# Mutations in a nanobody designed against the mouse ORC1 BAH domain

The target was the BAH domain of mouse origin recognition complex subunit 1 (ORC1).

Target sequence: IHIKVGQFVLIQGEDNKKPYVAKLIELFQNGAEVPPKKCARVQWFVRFLEIPVSKRHLLGRSPPAQEIFWYDCSDWDNKINVETIIGPVQVVALAPEEVIPVDQKSEETLFVKLSWNKKDFAPLPPE

Starting nanobody, numbered sequentially along the chain: EVQLVESGGGVVQPGGSLRLSCAASGFSISNYVMYWYRQAAGIERELIASIEVKGNTYYVDSVKGRFTISRDNSENTMYLQMNSLRAEDTGLYYCAALPEDESDVEDYGQLFYWGQGTLVTVSS

All structures and binding effects described here were predicted by computation, not measured experimentally.

## L98E

L98E caused a large predicted loss against the starting design, which remained the template. Leu98 in CDR3 had rested against target Phe48 and Leu49, whereas the glutamate variant could not be placed reliably. This hydrophobic patch probably disfavored a buried charge.

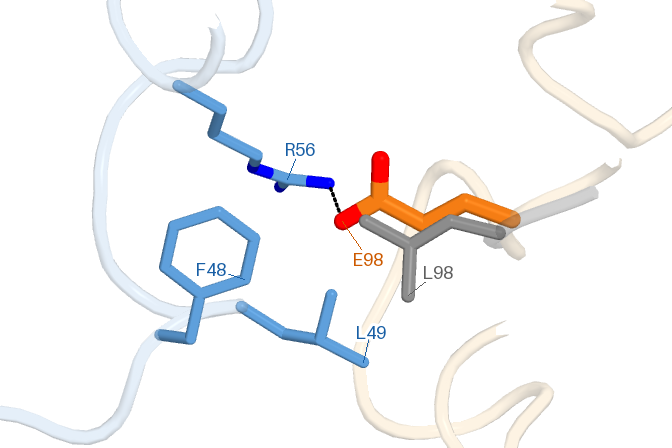
L98E with target Phe48, Leu49 and Arg56, showing the old side chain in gray, the new in orange and target residues in blue. Here and below, any dashes link polar atoms that lie close in one sampled model; the text follows the consensus of the predictions, so the two can differ.

## V53R and G109S

Together, V53R and G109S left the modelled interaction essentially unchanged and were not kept. Binder position 53 in CDR2 made no stable contact with either side chain. In CDR3, Ser109 reached target Ser106 where glycine had lacked a steady partner, and binder Glu52 gained a hydrogen bond to the target Ser54 backbone, without net benefit.

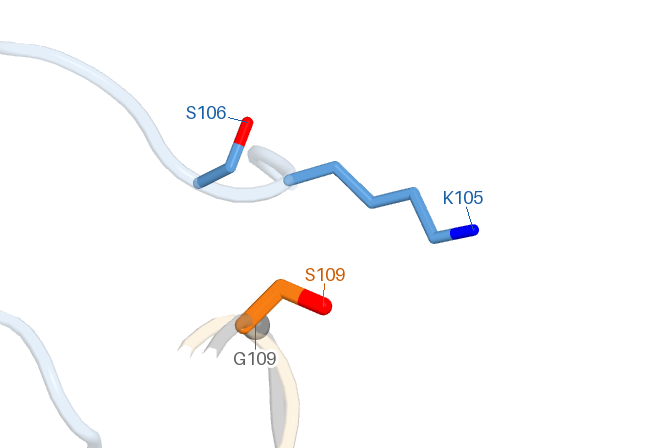
G109S with target Lys105 and Ser106.

## G109P

With G109P, the modelled interaction became much weaker. Although binder Gly109 had no steady contact, proline left the complex without a dependable arrangement. The loop may have needed a backbone conformation that the proline ring forbids.

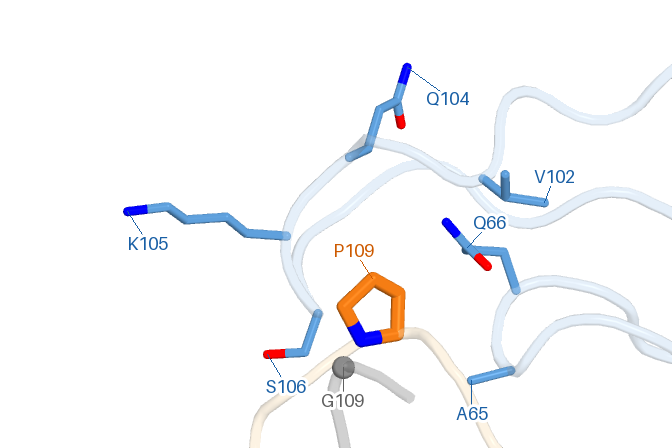
G109P with target Ala65, Gln66, Val102, Gln104, Lys105 and Ser106.

## E102P

E102P gave a slight predicted gain and entered the template. Glu102 in CDR3 had contacted target Lys17 and hydrogen-bonded to the Lys18 backbone; proline lay against target Leu49 instead. Nonpolar contact combined with a stiffer loop may have outweighed the lost bond.

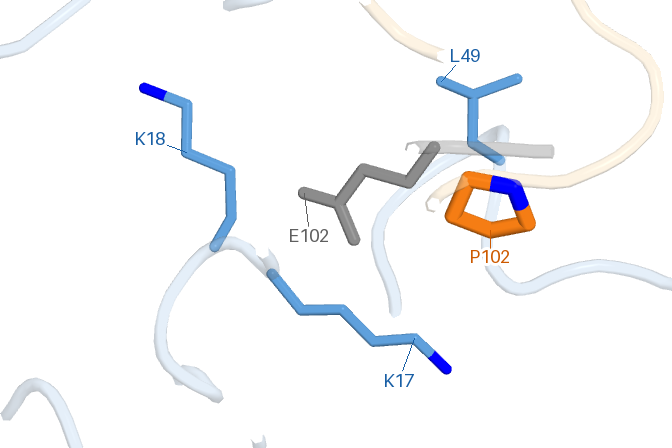
E102P with target Lys17, Lys18 and Leu49.

## E100W and Y108D

A large predicted loss followed the CDR3 mutations E100W and Y108D. Glu100 had touched target Val53 and bonded through its backbone to Arg56, while binder Tyr108 had contacted target Lys18 and hydrogen-bonded to the Asn16 backbone. The variant had no reliable binding mode, and neither mutation could be blamed individually.

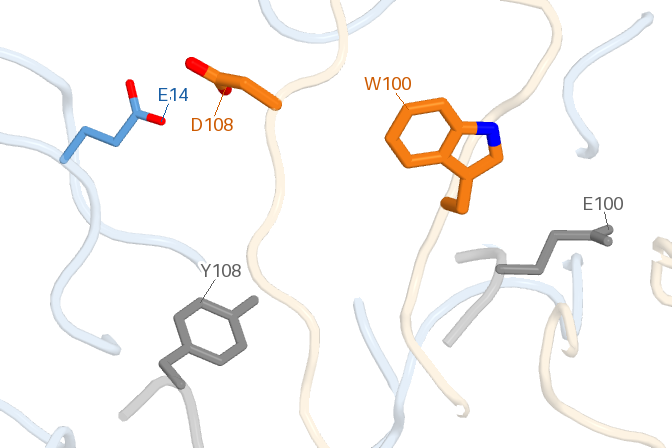
E100W and Y108D with target Glu14, the old binder superimposed on the new pose.

## G109S

G109S alone weakened the modelled interaction and was discarded. Ser109 only grazed target Ala65 and Ser106. Binder Tyr37 exchanged its packing against target Ser62 for a hydrogen bond to that residue's backbone, and binder Val33 and Glu52 lost contact with target Val53. The added side chain may have shifted how the nanobody sat.

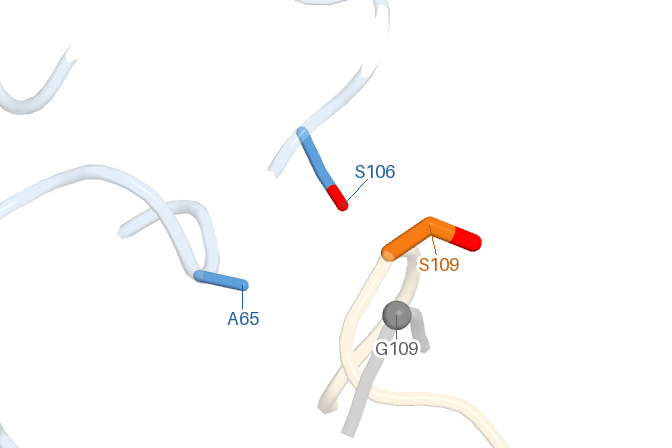
G109S with target Ala65 and Ser106.

## P99N

P99N made the modelled interaction far weaker. The backbone of Pro99 in CDR3 had hydrogen-bonded to target Arg56, but no convincing complex emerged with asparagine. Proline plausibly held that backbone in position.

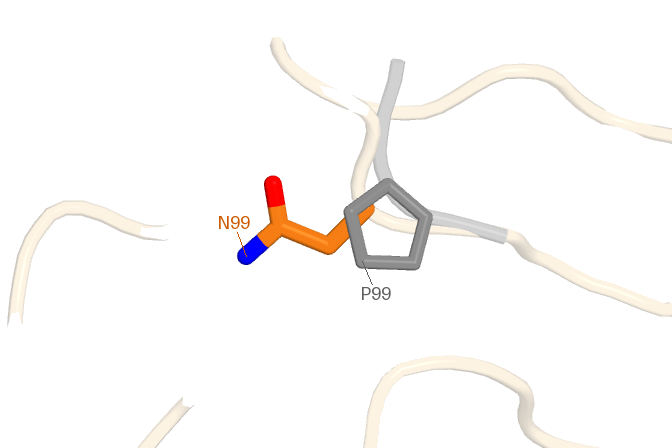
P99N with the old binder overlaid on the new pose and no target residue close enough to draw.

## Y35Q and Y58N

Combining Y35Q and Y58N produced a slight predicted gain, and both were carried forward. Tyr35 in CDR1 had brushed target Arg56, whereas glutamine had no steady partner. Asn58 in CDR2 kept tyrosine's contact with target His57 and added a hydrogen bond to it. Binder Val33 and Phe112 lost contact with target Val53 and Phe48, respectively. This variant alone could not show which mutation helped.

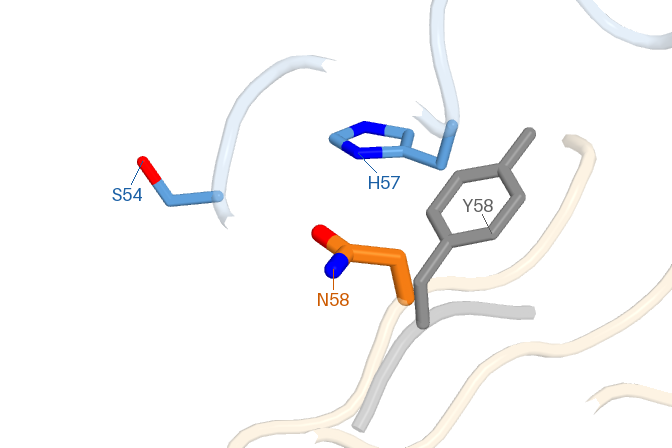
Y58N with target Ser54 and His57.

## N58Y

The reversion N58Y strengthened the modelled interaction and was adopted. Tyr58 lay against target His57 without the hydrogen bond, and binder Phe112 regained target Phe48. Aromatic packing apparently suited the histidine better than a small polar group did.

The new template differed from the E102P variant only by Y35Q, which isolated that mutation as favorable, although no direct contact explained why.

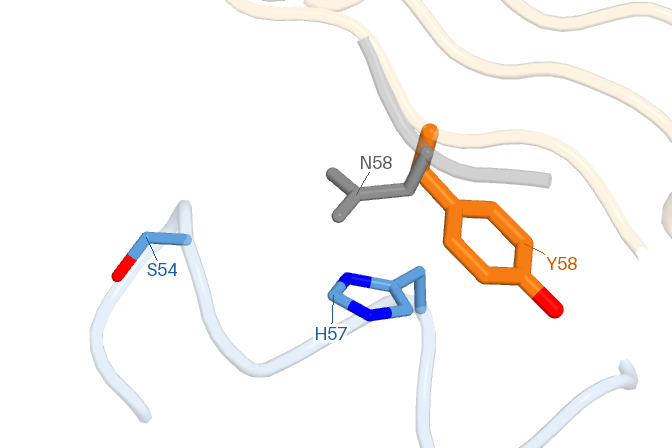
N58Y with target Ser54 and His57.

## E106V and G109S

The CDR3 pair E106V and G109S brought no appreciable predicted change, so the template stood. Binder position 106 lacked steady contacts before and after. Gly109 had skimmed target Ala65, whereas Ser109 contacted target Glu107 and formed a backbone hydrogen bond to it. Binder Tyr108 also gained target Arg47. These additions may have been offset as binder Asp107 approached the like-charged target Glu107 and binder Leu111 lost target Phe48.

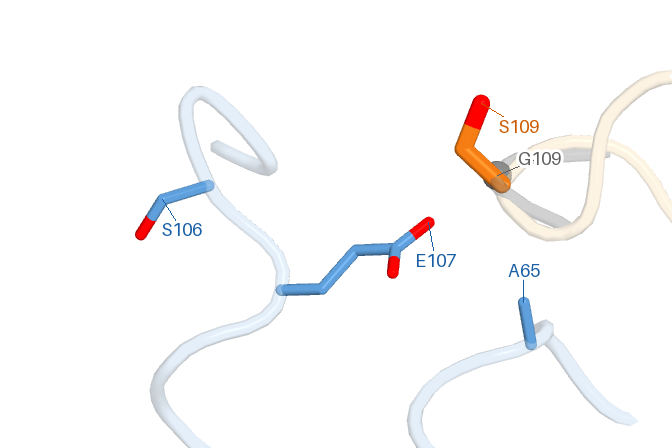
G109S with target Ala65, Ser106 and Glu107.

## V53R

On its own, V53R was about neutral in the prediction and was not retained. Neither valine nor arginine at this binder position engaged the target steadily. Elsewhere, binder Val33 gained target Val53, binder Tyr108 gained target Arg47 and Leu49, and binder Leu111 lost target Phe48.

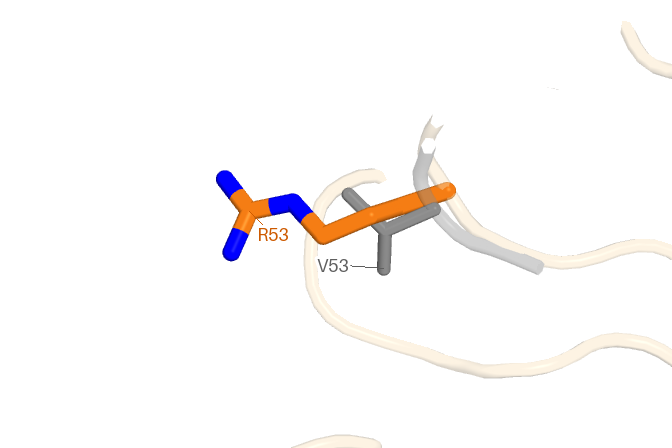
V53R, with no target residue near enough to draw.

## E52N

The modelled interaction weakened sharply with E52N. Glu52 in CDR2 had lain against the helical target residues Val53 and Ser54, and the asparagine variant could not be positioned with confidence. Glutamate's reach, its charge or both may have mattered.

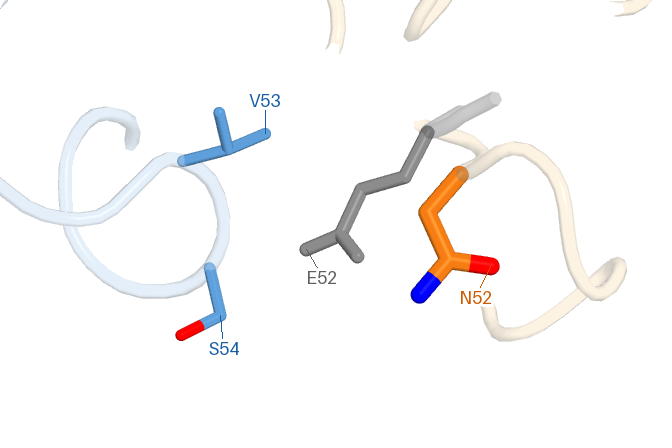
E52N with target Val53 and Ser54.

## P102I

P102I resulted in a predicted loss, so proline stayed. Isoleucine kept the contact with target Leu49 and added Lys18 and Arg47. However, binder Leu98 and Phe112 lost target Phe48, and binder Leu111 lost target Leu49. Greater bulk or a less constrained backbone may have disturbed the more valuable hydrophobic cluster.

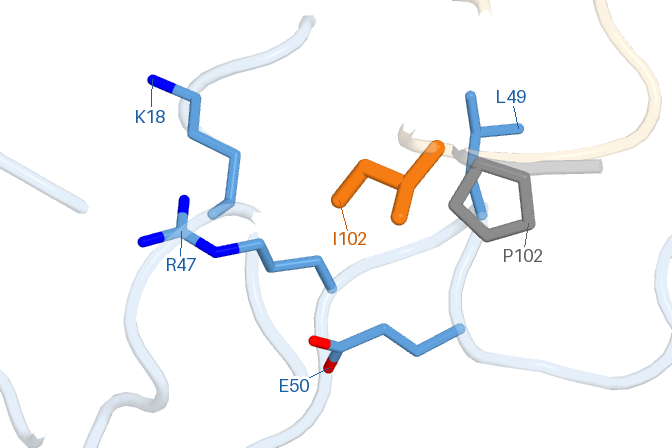
P102I with target Lys18, Arg47, Leu49 and Glu50.

## Y108K

Y108K led to a large predicted loss. Binder Tyr108 had made only glancing contact with target Lys18 and Ser106 in this template, yet lysine left no trustworthy pose. Such light contacts did not explain the effect, though the ring may have supported the shape of CDR3.

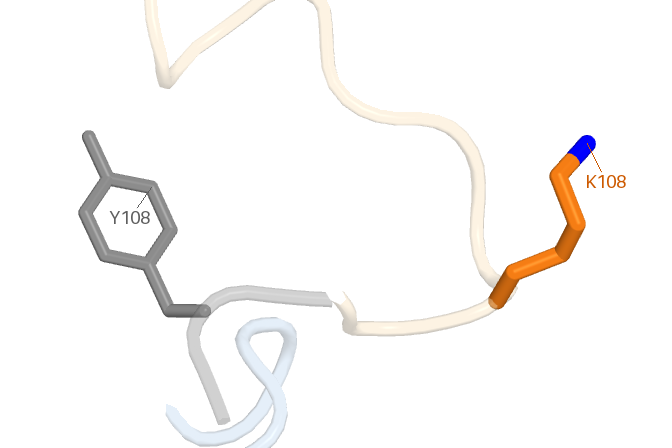
Y108K with the old binder superimposed on the new pose and no target residue within drawing range.

## L111M

After L111M, the modelled interaction was about as strong as before, and leucine was retained. Methionine at this CDR3 position preserved contact with target Phe48 and Leu49 and traded Ala65 for Pro63, suggesting that either hydrophobic side chain could cover the patch. Binder Ser103 and Tyr108 gained target Asn16 and Arg47, respectively, while binder Asp107 came near the like charge of target Glu107.

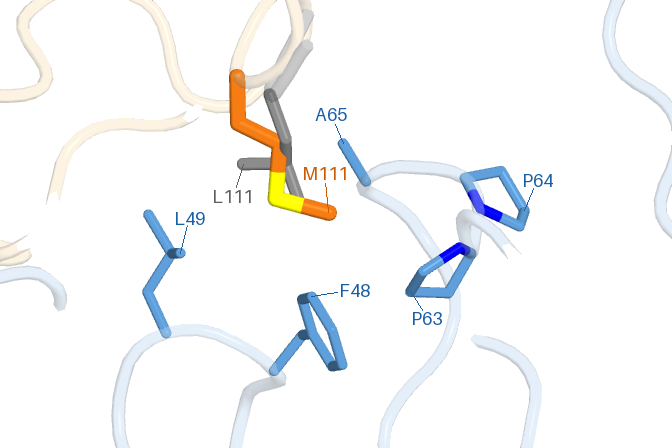
L111M with target Phe48, Leu49, Pro63, Pro64 and Ala65.

## Y58E and E100W

Pairing Y58E with E100W greatly weakened the modelled interaction. Binder Tyr58 had contacted target His57, and binder Glu100 had engaged target Val53 and Arg56; the variant had no credible placement. Both variants containing Trp100 fared badly, but each carried a second mutation, so tryptophan's role remained unresolved.

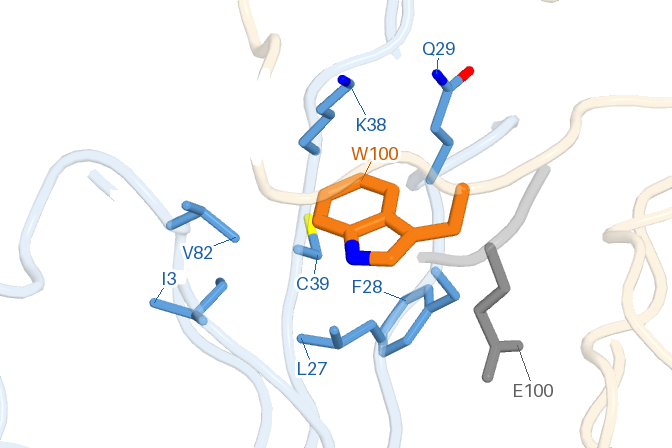
E100W with target Ile3, Leu27, Phe28, Gln29, Lys38, Cys39 and Val82, the old binder overlaid on the new pose.

## V33T

V33T yielded a predicted gain and joined the template. Both valine and threonine at this CDR1 position touched target Val53 only lightly. Threonine kept the branched shape while introducing a hydroxyl, but the contacts did not account for the improvement.

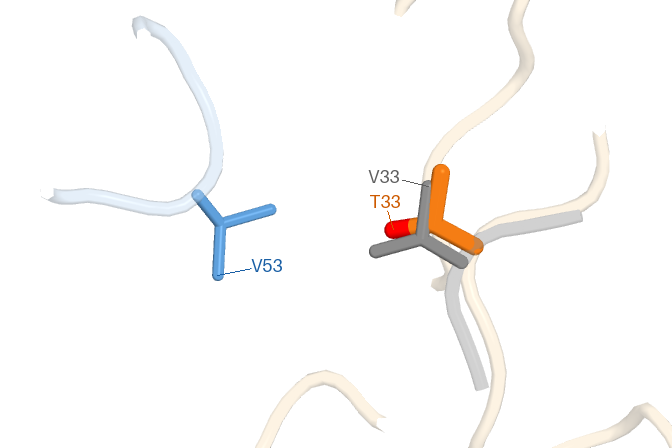
V33T with target Val53.

## Final design and the preferences of the target

The best design carried V33T, Y35Q and E102P. Its interface was modelled with confidence, and its predicted gain over the starting nanobody was large.

Final sequence: EVQLVESGGGVVQPGGSLRLSCAASGFSISNYTMQWYRQAAGIERELIASIEVKGNTYYVDSVKGRFTISRDNSENTMYLQMNSLRAEDTGLYYCAALPEDPSDVEDYGQLFYWGQGTLVTVSS

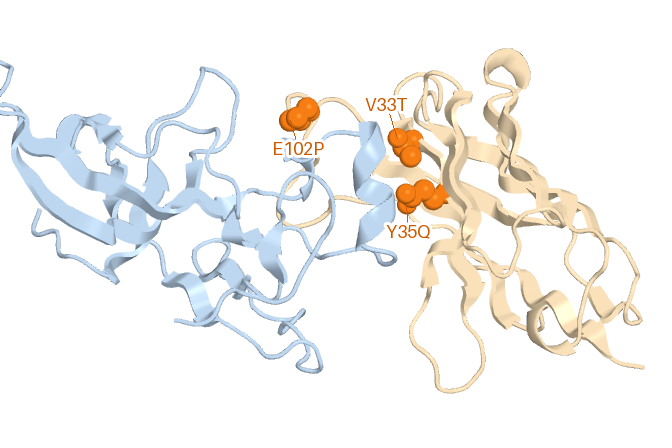
The final complex, with the target pale blue, the binder pale orange and side chains that differ from the start as orange spheres.

The predictions favored a hydrophobic CDR3 surface over target Phe48 and Leu49, supplied by binder Leu98, Pro102, Val105, Leu111 and Phe112, with methionine tolerated at 111. Along the neighboring target helix, they favored binder Glu52 against Val53, an aromatic binder Tyr58 against His57, and backbone hydrogen bonds from binder Pro99 and Glu100 to Arg56. Framework Tyr37, Leu47 and Trp114, which were never varied, covered the target loop from Gly60 to Ser62.

At the binder's more lightly engaged positions, the models preferred polar Thr33 and Gln35, aromatic Tyr108, which finally rested against target Glu107, and the small Gly109. They disfavored a negative charge at 98, asparagine at 52 or 99, isoleucine at 102, lysine at 108, proline at 109 and both combinations containing Trp100; variants with Ser109 were neutral at best. Overall, the predictions favored preserving the hydrophobic cluster and the residues likely to shape CDR3 over adding contacts at the edge of the site.